# Mutations in a nanobody against an SseB family protein

The target was an SseB family protein from an unclassified Nocardioides, possibly a single domain of it.

Target sequence: MSDQAPTPTDRPTTVLEAAMLALSEETIEAETLLWVMTASDLLLPEVGEGEDSAALVIEEDDGVDYLALFTHLDQVPDLGEHDPEFSEVTGLDALIALPDDTGVTVNPGADGSFSVDPRNIGEFRRHLIDSGLIRES

Starting nanobody: EVQLVESGGGLVQAGGSLRLSCVASGITSGYFALAWYRQPPGNERDWVATIANKIIFLADSVKGRFTVSRDNAKNTLYLQMNSLEPEDTATYYCWDKLEEIWGQGTLVTVSS

Computed backbone of the complex, before any changes:
């Protein structure tokens, strides 16, 4: 009865959470997870007031900024001084929107969290465009 | 082809406001991913803001003073610049993130 981890995803409730577990168990590759992410809904933390609101990014130990995204509100850790509001976005919109020098991290701090640095995001964005999902005229 | 045309630049006194527009033509996808950059005289281009669909990123240097919005019916990206400072003097460029195309730029001069 006392084996609960702080933020486990041992019982995934979305396709994305299941893919994240599969990645942690090495049964899928990171690119597969990114494709699943494009079709998934995620919570985007926003900081600021009124029309000054913008997406929250977190600087990691490597000196790189990462956009934090969450699969559920119960995955959100204590964010310290931040008091963000959350909106629902697709992973596709998030991956397209990221500045070139910003990575993404899903459920940071939780078991099975997933992070992608800016270079790998840029490479994946190129694959996404080439797939025809974002059609050109 | 995608083409971007910026407008709204000009001379303004410190503390004033300007609204820049970037009119995009040739965008037919459902995804609208544009950014504002600025190039101060004699310096490199600096990122200012990005909007993609409904997600907005702002550079720390402009938070609280600048806002970004779009009008989908007009395929137009706006940059509302308030509380302008002489350090905001720059040529402002619109950038299409998906097509990797720049606009021609619009000059903003902020005098003290």
């Amino acid at each position: 009865m006392s084996d609960q981890a702080p933020t486990p995803t041992d019982r995934p409730t979305t396709v994305l959470e299941a893919a994240m577990l599969a990645l942690s168990e090495e049964t899928i590759e990171a690119e597969t997870l990114l494709w699943v992410m494009t079709a998934s809904d995620l919570l985007l933390p926003e900081v600021g007031e009124g029309e000054d609101s913008a997406a929250l990014v977190i600087e990691e130990d490597d000196g790189v900024d990462y956009l934090a995204l969450f699969t559920h509100l119960d995955q959100v850790p204590d964010l310290g001084e931040h008091d963000p509001e959350f909106s629902e976005v697709t992973g596709l919109d998030a991956l397209i929107a990221l500045p070139d020098d910003t990575g993404v991290t899903v459920n940071p701090g939780a078991d099975g969290s997933f992070s992608v640095d800016p270079r790998n995001i840029g490479e994946f964005r190129r694959h996404l465009i080439d797939s025809g999902l974002i059609r050109e005229s | 082809e995608v083409q971007l045309v910026e407008s709204g630049g000009g001379l303004v006194q410190a503390g004033g406001s300007l609204r820049l527009s970037c009119v995009a033509s040739g965008i037919t996808s459902g995804y609208f991913a544009l950014a504002w950059y600025r190039q101060p005289p004699g310096n490199e281009r600096d990122w200012v803001a990005t909007i993609a669909n409904k997600i907005i990123f702002l550079a720390d240097s402009v938070k609280g003073r600048f806002t970004v919005s779009r009008d989908n019916a007009k395929n137009t990206l706006y940059l509302q610049m308030n509380s302008l400072e002489p350090e905001d003097t720059a040529t402002y460029y619109c950038w299409d993130k998906l097509e990797e195309i720049w606009g021609q730029g619009t000059l903003v001069t902020v005098s003290s």

Residues are numbered sequentially along each chain, not by an antibody scheme. The target site comprised a largely hydrophobic surface around helical Ile96, Ala97 and Ile129, together with an acidic loop spanning Gly50 to Ala55. All structures were predicted, and every binding outcome was computed from them rather than measured.

## Trial 1: glycine in place of Lys54, glutamine in place of Leu58

The binder bearing Gly54 and Gln58 was predicted to engage the target more tightly than the starting design, and was carried forward. Gly54 gave up only a marginal contact with target Glu88, while Gln58 lay against target Ala54 as leucine had. Elsewhere, binder Thr67 gained a hydrogen bond to target Asp52, and binder Lys97 a salt bridge to target Asp100. The benefit may therefore have been indirect.

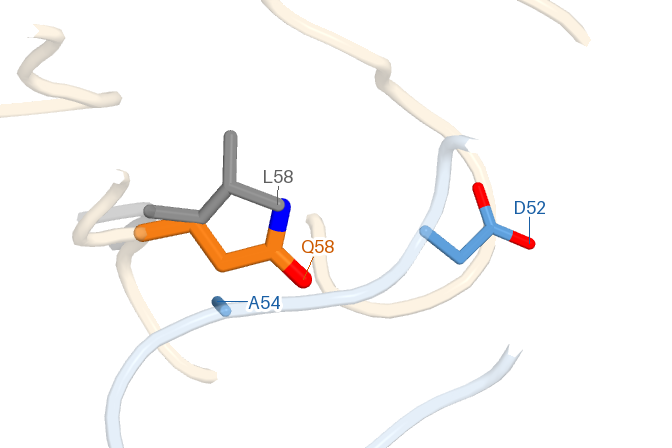
Glutamine (orange) in place of Leu58 (gray), beside target Asp52 and Ala54 (blue). Here and below, any dashes link polar atoms that lie close in one sampled model; some don't hold up in repeat predictions, and the text doesn't count them.

## Trial 2: valine in place of Ile55, aspartate of Ile56, proline of Phe57, glutamate of Leu98

For these mutations, the prediction was greatly reduced binding, and no reliable pose emerged. Binder Ile55, Phe57 and Leu98 had covered much of the hydrophobic surface. Smaller or charged replacements probably suited it poorly, and proline may have distorted the neighbouring backbone hydrogen bond to target Ala55.

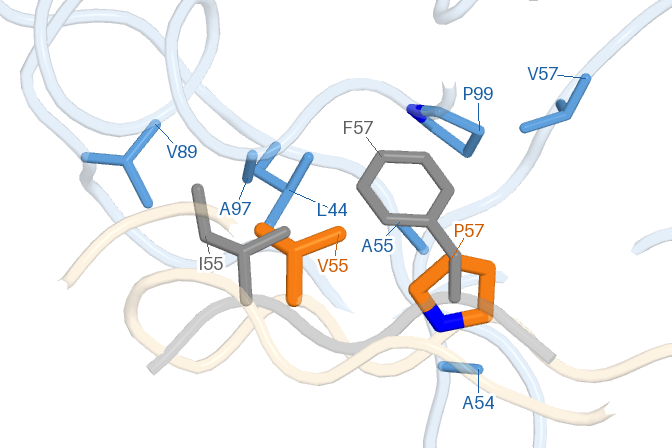
Valine and proline in place of Ile55 and Phe57, overlaid on the earlier pose near target Leu44 and Ala97.

## Trial 3: valine in place of Ala52, arginine in place of Ile56

This variant showed much better predicted binding and became the best design so far. Val52 reached target Ile96 as well as Ala97. Arg56 kept the backbone hydrogen bond to target Ala55 and added contact with target Glu51, plausibly because a positive side chain suits the acidic loop. Neither mutation was tested alone.

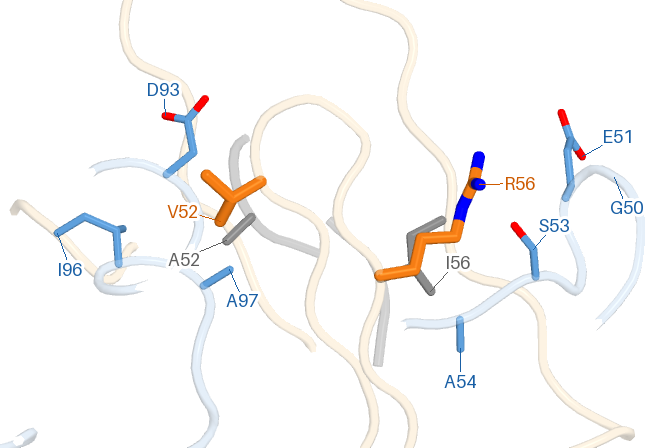
Valine and arginine in place of Ala52 and Ile56, with target Glu51, Ile96 and Ala97.

## Trial 4: glutamine in place of Lys97

The binder bearing Gln97 was predicted to hold the target far less tightly than the best design so far. Lys97, although close to the like charge of target Arg125, had donated hydrogen bonds to the backbone of target Ile96 and Leu98. In this background glutamine only grazed target Arg125 and Ile129, so the lost bonds probably outweighed any relief of repulsion.

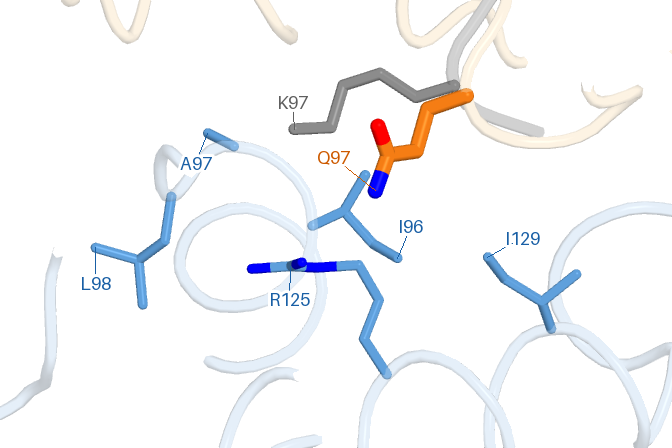
Glutamine in place of Lys97, with target Ile96, Leu98 and Arg125.

## Trial 5: valine in place of Ala33

Val33 was examined next, and sharply reduced computed binding. Alanine had made only glancing contact with target Ile96, and the variant could not be placed with confidence. A branched side chain may have been crowded in this background, although the contacts did not establish that.

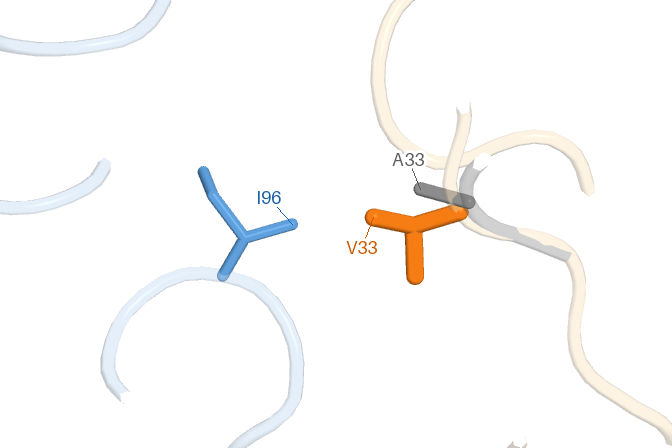
Valine in place of Ala33, overlaid on the earlier pose beside target Ile96.

## Trial 6: valine in place of Ala33, arginine in place of Glu99

The double variant showed far poorer predicted binding, without a dependable pose. Binder Glu99 had formed a salt bridge with target Arg135, which arginine would be expected to repel. Because Val33 alone had been damaging, the cost of reversing the charge remained unknown.

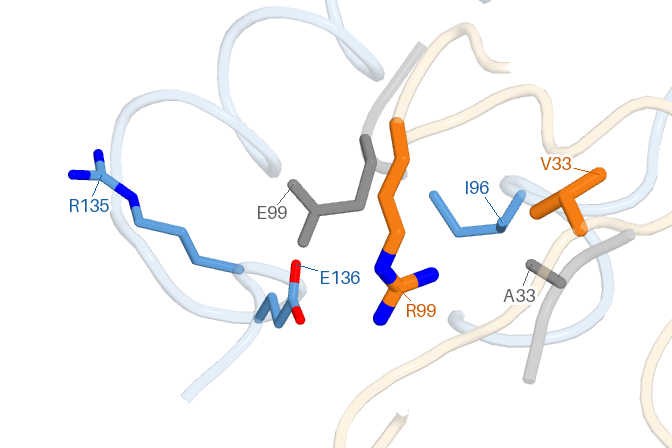
Valine and arginine in place of Ala33 and Glu99, with target Ile96 and Arg135.

## Trial 7: isoleucine in place of Tyr31

With Ile31, the binder was expected to engage far more weakly, and its placement became uncertain. Tyrosine had hydrogen-bonded to target Asp93 and rested against Ile96 and Ile134. Isoleucine is hydrophobic but presumably lacked the ring's reach and breadth.

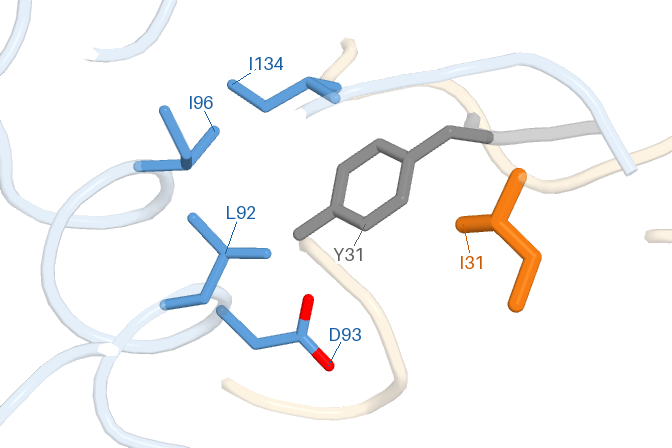
Isoleucine in place of Tyr31, with target Asp93, Ile96 and Ile134.

## Trial 8: glutamine in place of Asn53, valine of Ile55, lysine of Arg56, phenylalanine of Leu98

The prediction for this set was a large loss of binding, with no settled pose. Binder Asn53 had hydrogen-bonded to target Asp93, Arg56 had met the acidic loop, and binder Ile55 and Leu98 had occupied hydrophobic patches. Each mutation preserved chemical class, suggesting that shape mattered at one or more positions.

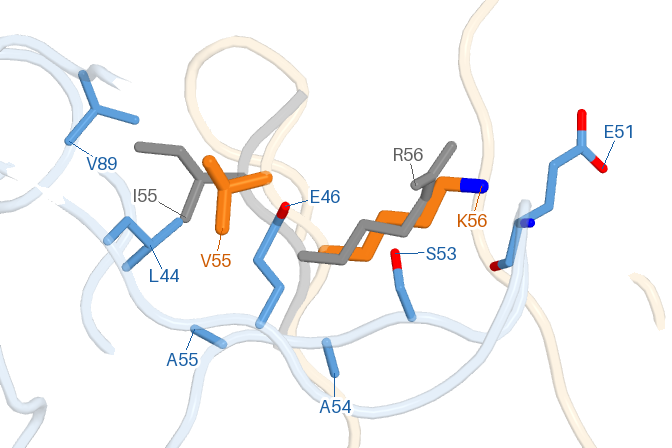
Valine and lysine in place of Ile55 and Arg56, overlaid on the earlier pose near target Leu44 and Glu51.

## Trial 9: threonine in place of Ser29, alanine of Thr50, histidine of Asn53, aspartate of Leu98

This variant showed much poorer modelled binding and could not be positioned reliably. Binder Leu98 had sat among target Ile96, Ile129 and Ile134, an unfavourable setting for a carboxylate. The other mutations may also have disturbed contacts with target Arg135, Ala97 and Asp93.

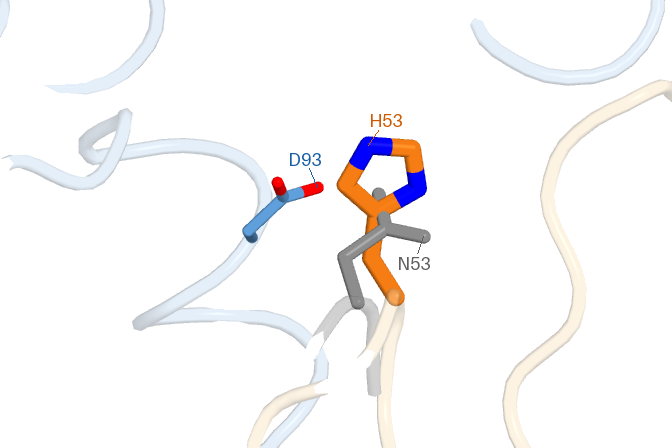
Histidine in place of Asn53, overlaid on the earlier pose beside target Asp93.

## Trial 10: glycine in place of Val52

The binder bearing Gly52 was predicted to engage more tightly and became the best design so far. Valine's packing against target Ile96 and Ala97 largely disappeared, but binder Ala33 now met target Ala97, and binder Tyr31 reached target Leu92 while losing its hydrogen bond to Asp93. Removing the side chain may have let its neighbours settle against the helix.

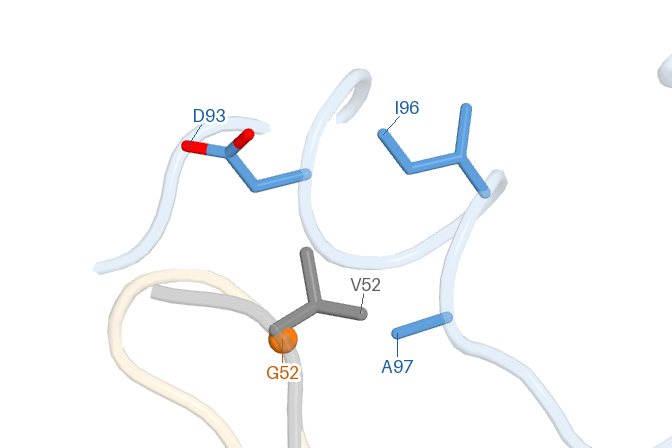
Glycine in place of Val52, with target Asp93, Ile96 and Ala97.

## Trial 11: threonine in place of Tyr31, leucine of Phe57, isoleucine of Leu98, glutamine of Glu100

Together these mutations greatly reduced predicted binding, and the pose shifted. Thr31 and Leu57 only brushed the target where the aromatic rings had packed. Binder Ile98 lost contact with target Ile129, and Gln100 lacked glutamate's salt bridge to target Arg126. Any of these losses could have contributed.

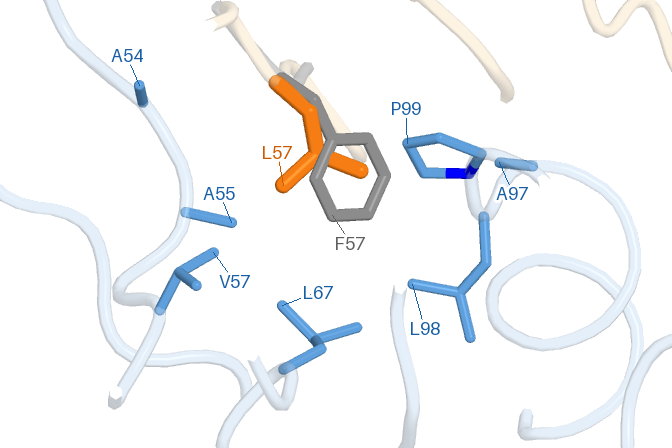
Leucine in place of Phe57, with target Val57, Leu67 and Pro99.

## Trial 12: tryptophan in place of Ala33

The Trp33 variant showed far poorer computed binding and gave no trustworthy pose. Alanine's methyl group already lay against target Ala97, so there was probably no room for an indole ring.

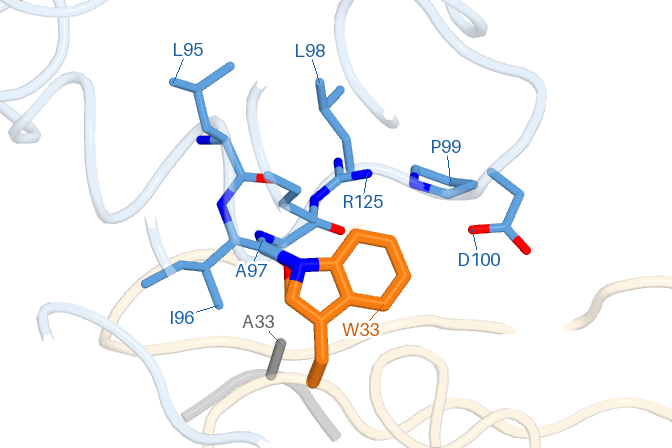
Tryptophan in place of Ala33, with target Ile96, Ala97 and Leu98.

## Trial 13: arginine in place of Phe57

The binder bearing Arg57 was predicted to engage far less tightly, and its orientation was unresolved. Phenylalanine had occupied a patch formed by target Ala55, Val57, Leu67, Ala97, Leu98 and Pro99. Burying a charge among these nonpolar residues was probably costly.

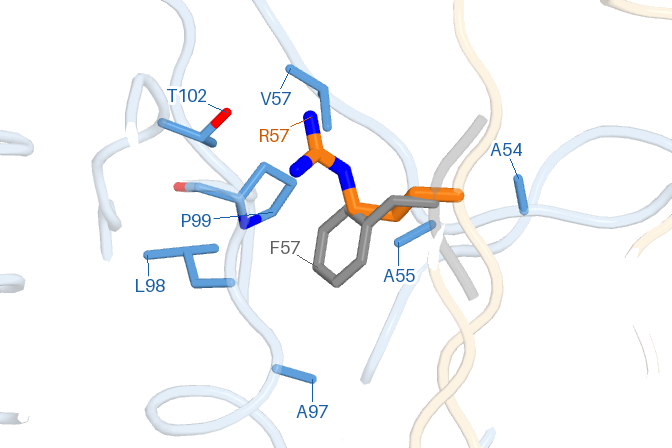
Arginine in place of Phe57, overlaid on the earlier pose near target Val57 and Pro99.

## Trial 14: lysine in place of Gly26, tyrosine of Thr28, asparagine of Phe32, phenylalanine of Ile55

Here the prediction was much weaker binding, with no reliable complex. Binder Ile55 had fitted against target Leu44, Ala55 and Ala94, where phenylalanine may have been too bulky. The three CDR1 residues had made little or no contact, although replacing them could have reshaped their loop.

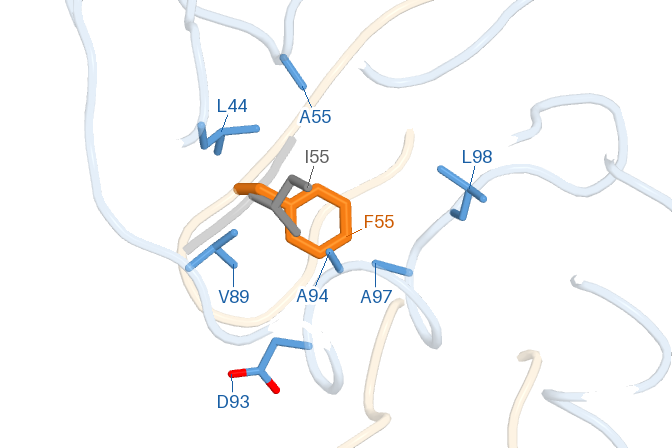
Phenylalanine in place of Ile55, overlaid on the earlier pose near target Leu44 and Ala94.

## Trial 15: tryptophan in place of Tyr31, histidine of Gly54, glutamine of Arg56, isoleucine of Phe57

This variant showed far poorer predicted binding and an uncertain pose. It replaced two well-packed aromatic rings and removed the charge of binder Arg56, which had hydrogen-bonded to target Gly50 and Ser53. Histidine also added bulk near target Leu44, so no single cause could be assigned.

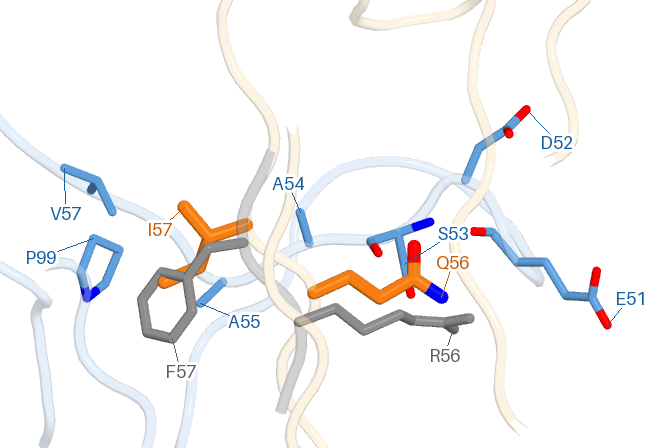
Glutamine and isoleucine in place of Arg56 and Phe57, overlaid on the earlier pose near target Glu51 and Val57.

## Trial 16: serine in place of Asn53, arginine in place of Phe57

With Ser53 and Arg57, the binder was expected to hold the target far less tightly and could not be confidently placed. Asparagine had rested on target Asp93. Shortening it did not rescue Arg57, which presumably remained mismatched to the hydrophobic patch.

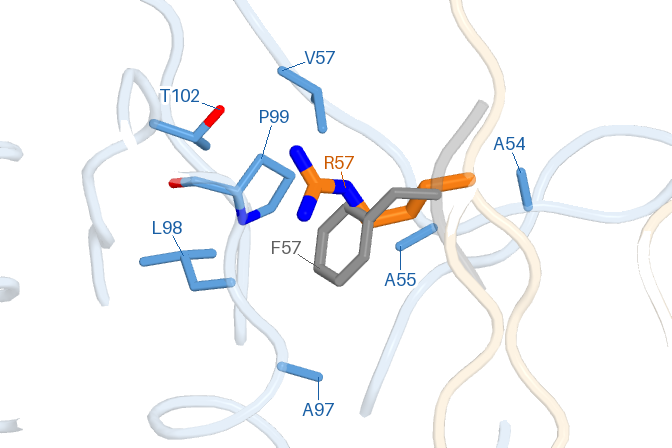
Arginine in place of Phe57, overlaid on the earlier pose near target Ala55 and Leu98.

## Trial 17: glycine in place of Ser29, valine of Ala33, arginine of Asn53, glutamine of Lys97

The prediction for this combination was enhanced binding, and it was retained. Arg53 formed a salt bridge with target Asp93, and Val33 packed against target Ile96 as well as Ala97. Gln97 gave up lysine's salt bridge to target Asp100, but hydrogen-bonded to the backbone of target Ile96 and Leu98 and removed the like charge near Arg125. Gly29 lost serine's contacts with target Ile134 and Arg135.

Val33 and Gln97 had each been strongly unfavourable alone, when the binder still carried Val52. Gly52 may have made room for Val33, or the accompanying mutations may have compensated; no variant separated these possibilities.

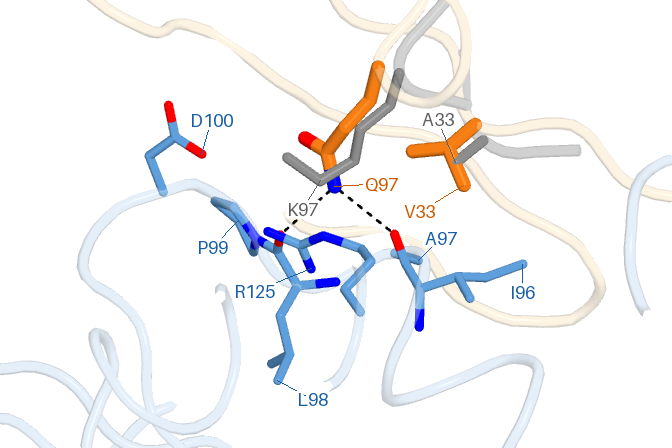
Valine and glutamine in place of Ala33 and Lys97, with target Ile96, Ala97 and Arg125.

## The final design and the target's preferences

Trial 17 gave the best design overall, with a confidently modelled interface and far better predicted binding than the start. It carried Gly29, Val33, Gly52, Arg53, Gly54, Arg56, Gln58 and Gln97.

Final sequence: EVQLVESGGGLVQAGGSLRLSCVASGITGGYFVLAWYRQPPGNERDWVATIGRGIRFQADSVKGRFTVSRDNAKNTLYLQMNSLEPEDTATYYCWDQLEEIWGQGTLVTVSS

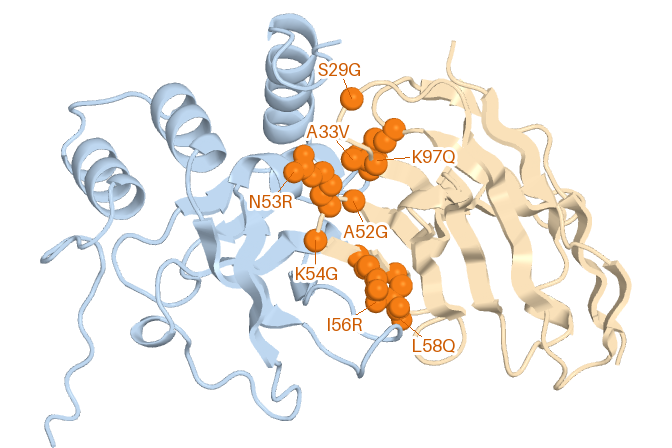
The final complex, with the target pale blue, the binder pale orange and side chains differing from the start as orange spheres.

The predictions favoured a hydrophobic core of binder residues: aromatic Tyr31 and Phe57, with aliphatic Ile55 and Leu98. Single mutations supported the two rings, whereas the aliphatic pair was changed only in combinations. Around this core, the favoured design matched the target's charges, with binder Arg53 at target Asp93, binder Arg56 at the acidic loop and binder Glu99 at target Arg135. It also hydrogen-bonded to the target backbone through binder positions 56 and 97.

Near target Ala97, the predictions preferred small binder residues: glycine at 52 and alanine or, in a suitable background, valine at 33. They disfavoured charge in the hydrophobic core, loss of its rings and great bulk at position 33. Mutations rejected alone could still merit another trial once their neighbours had changed.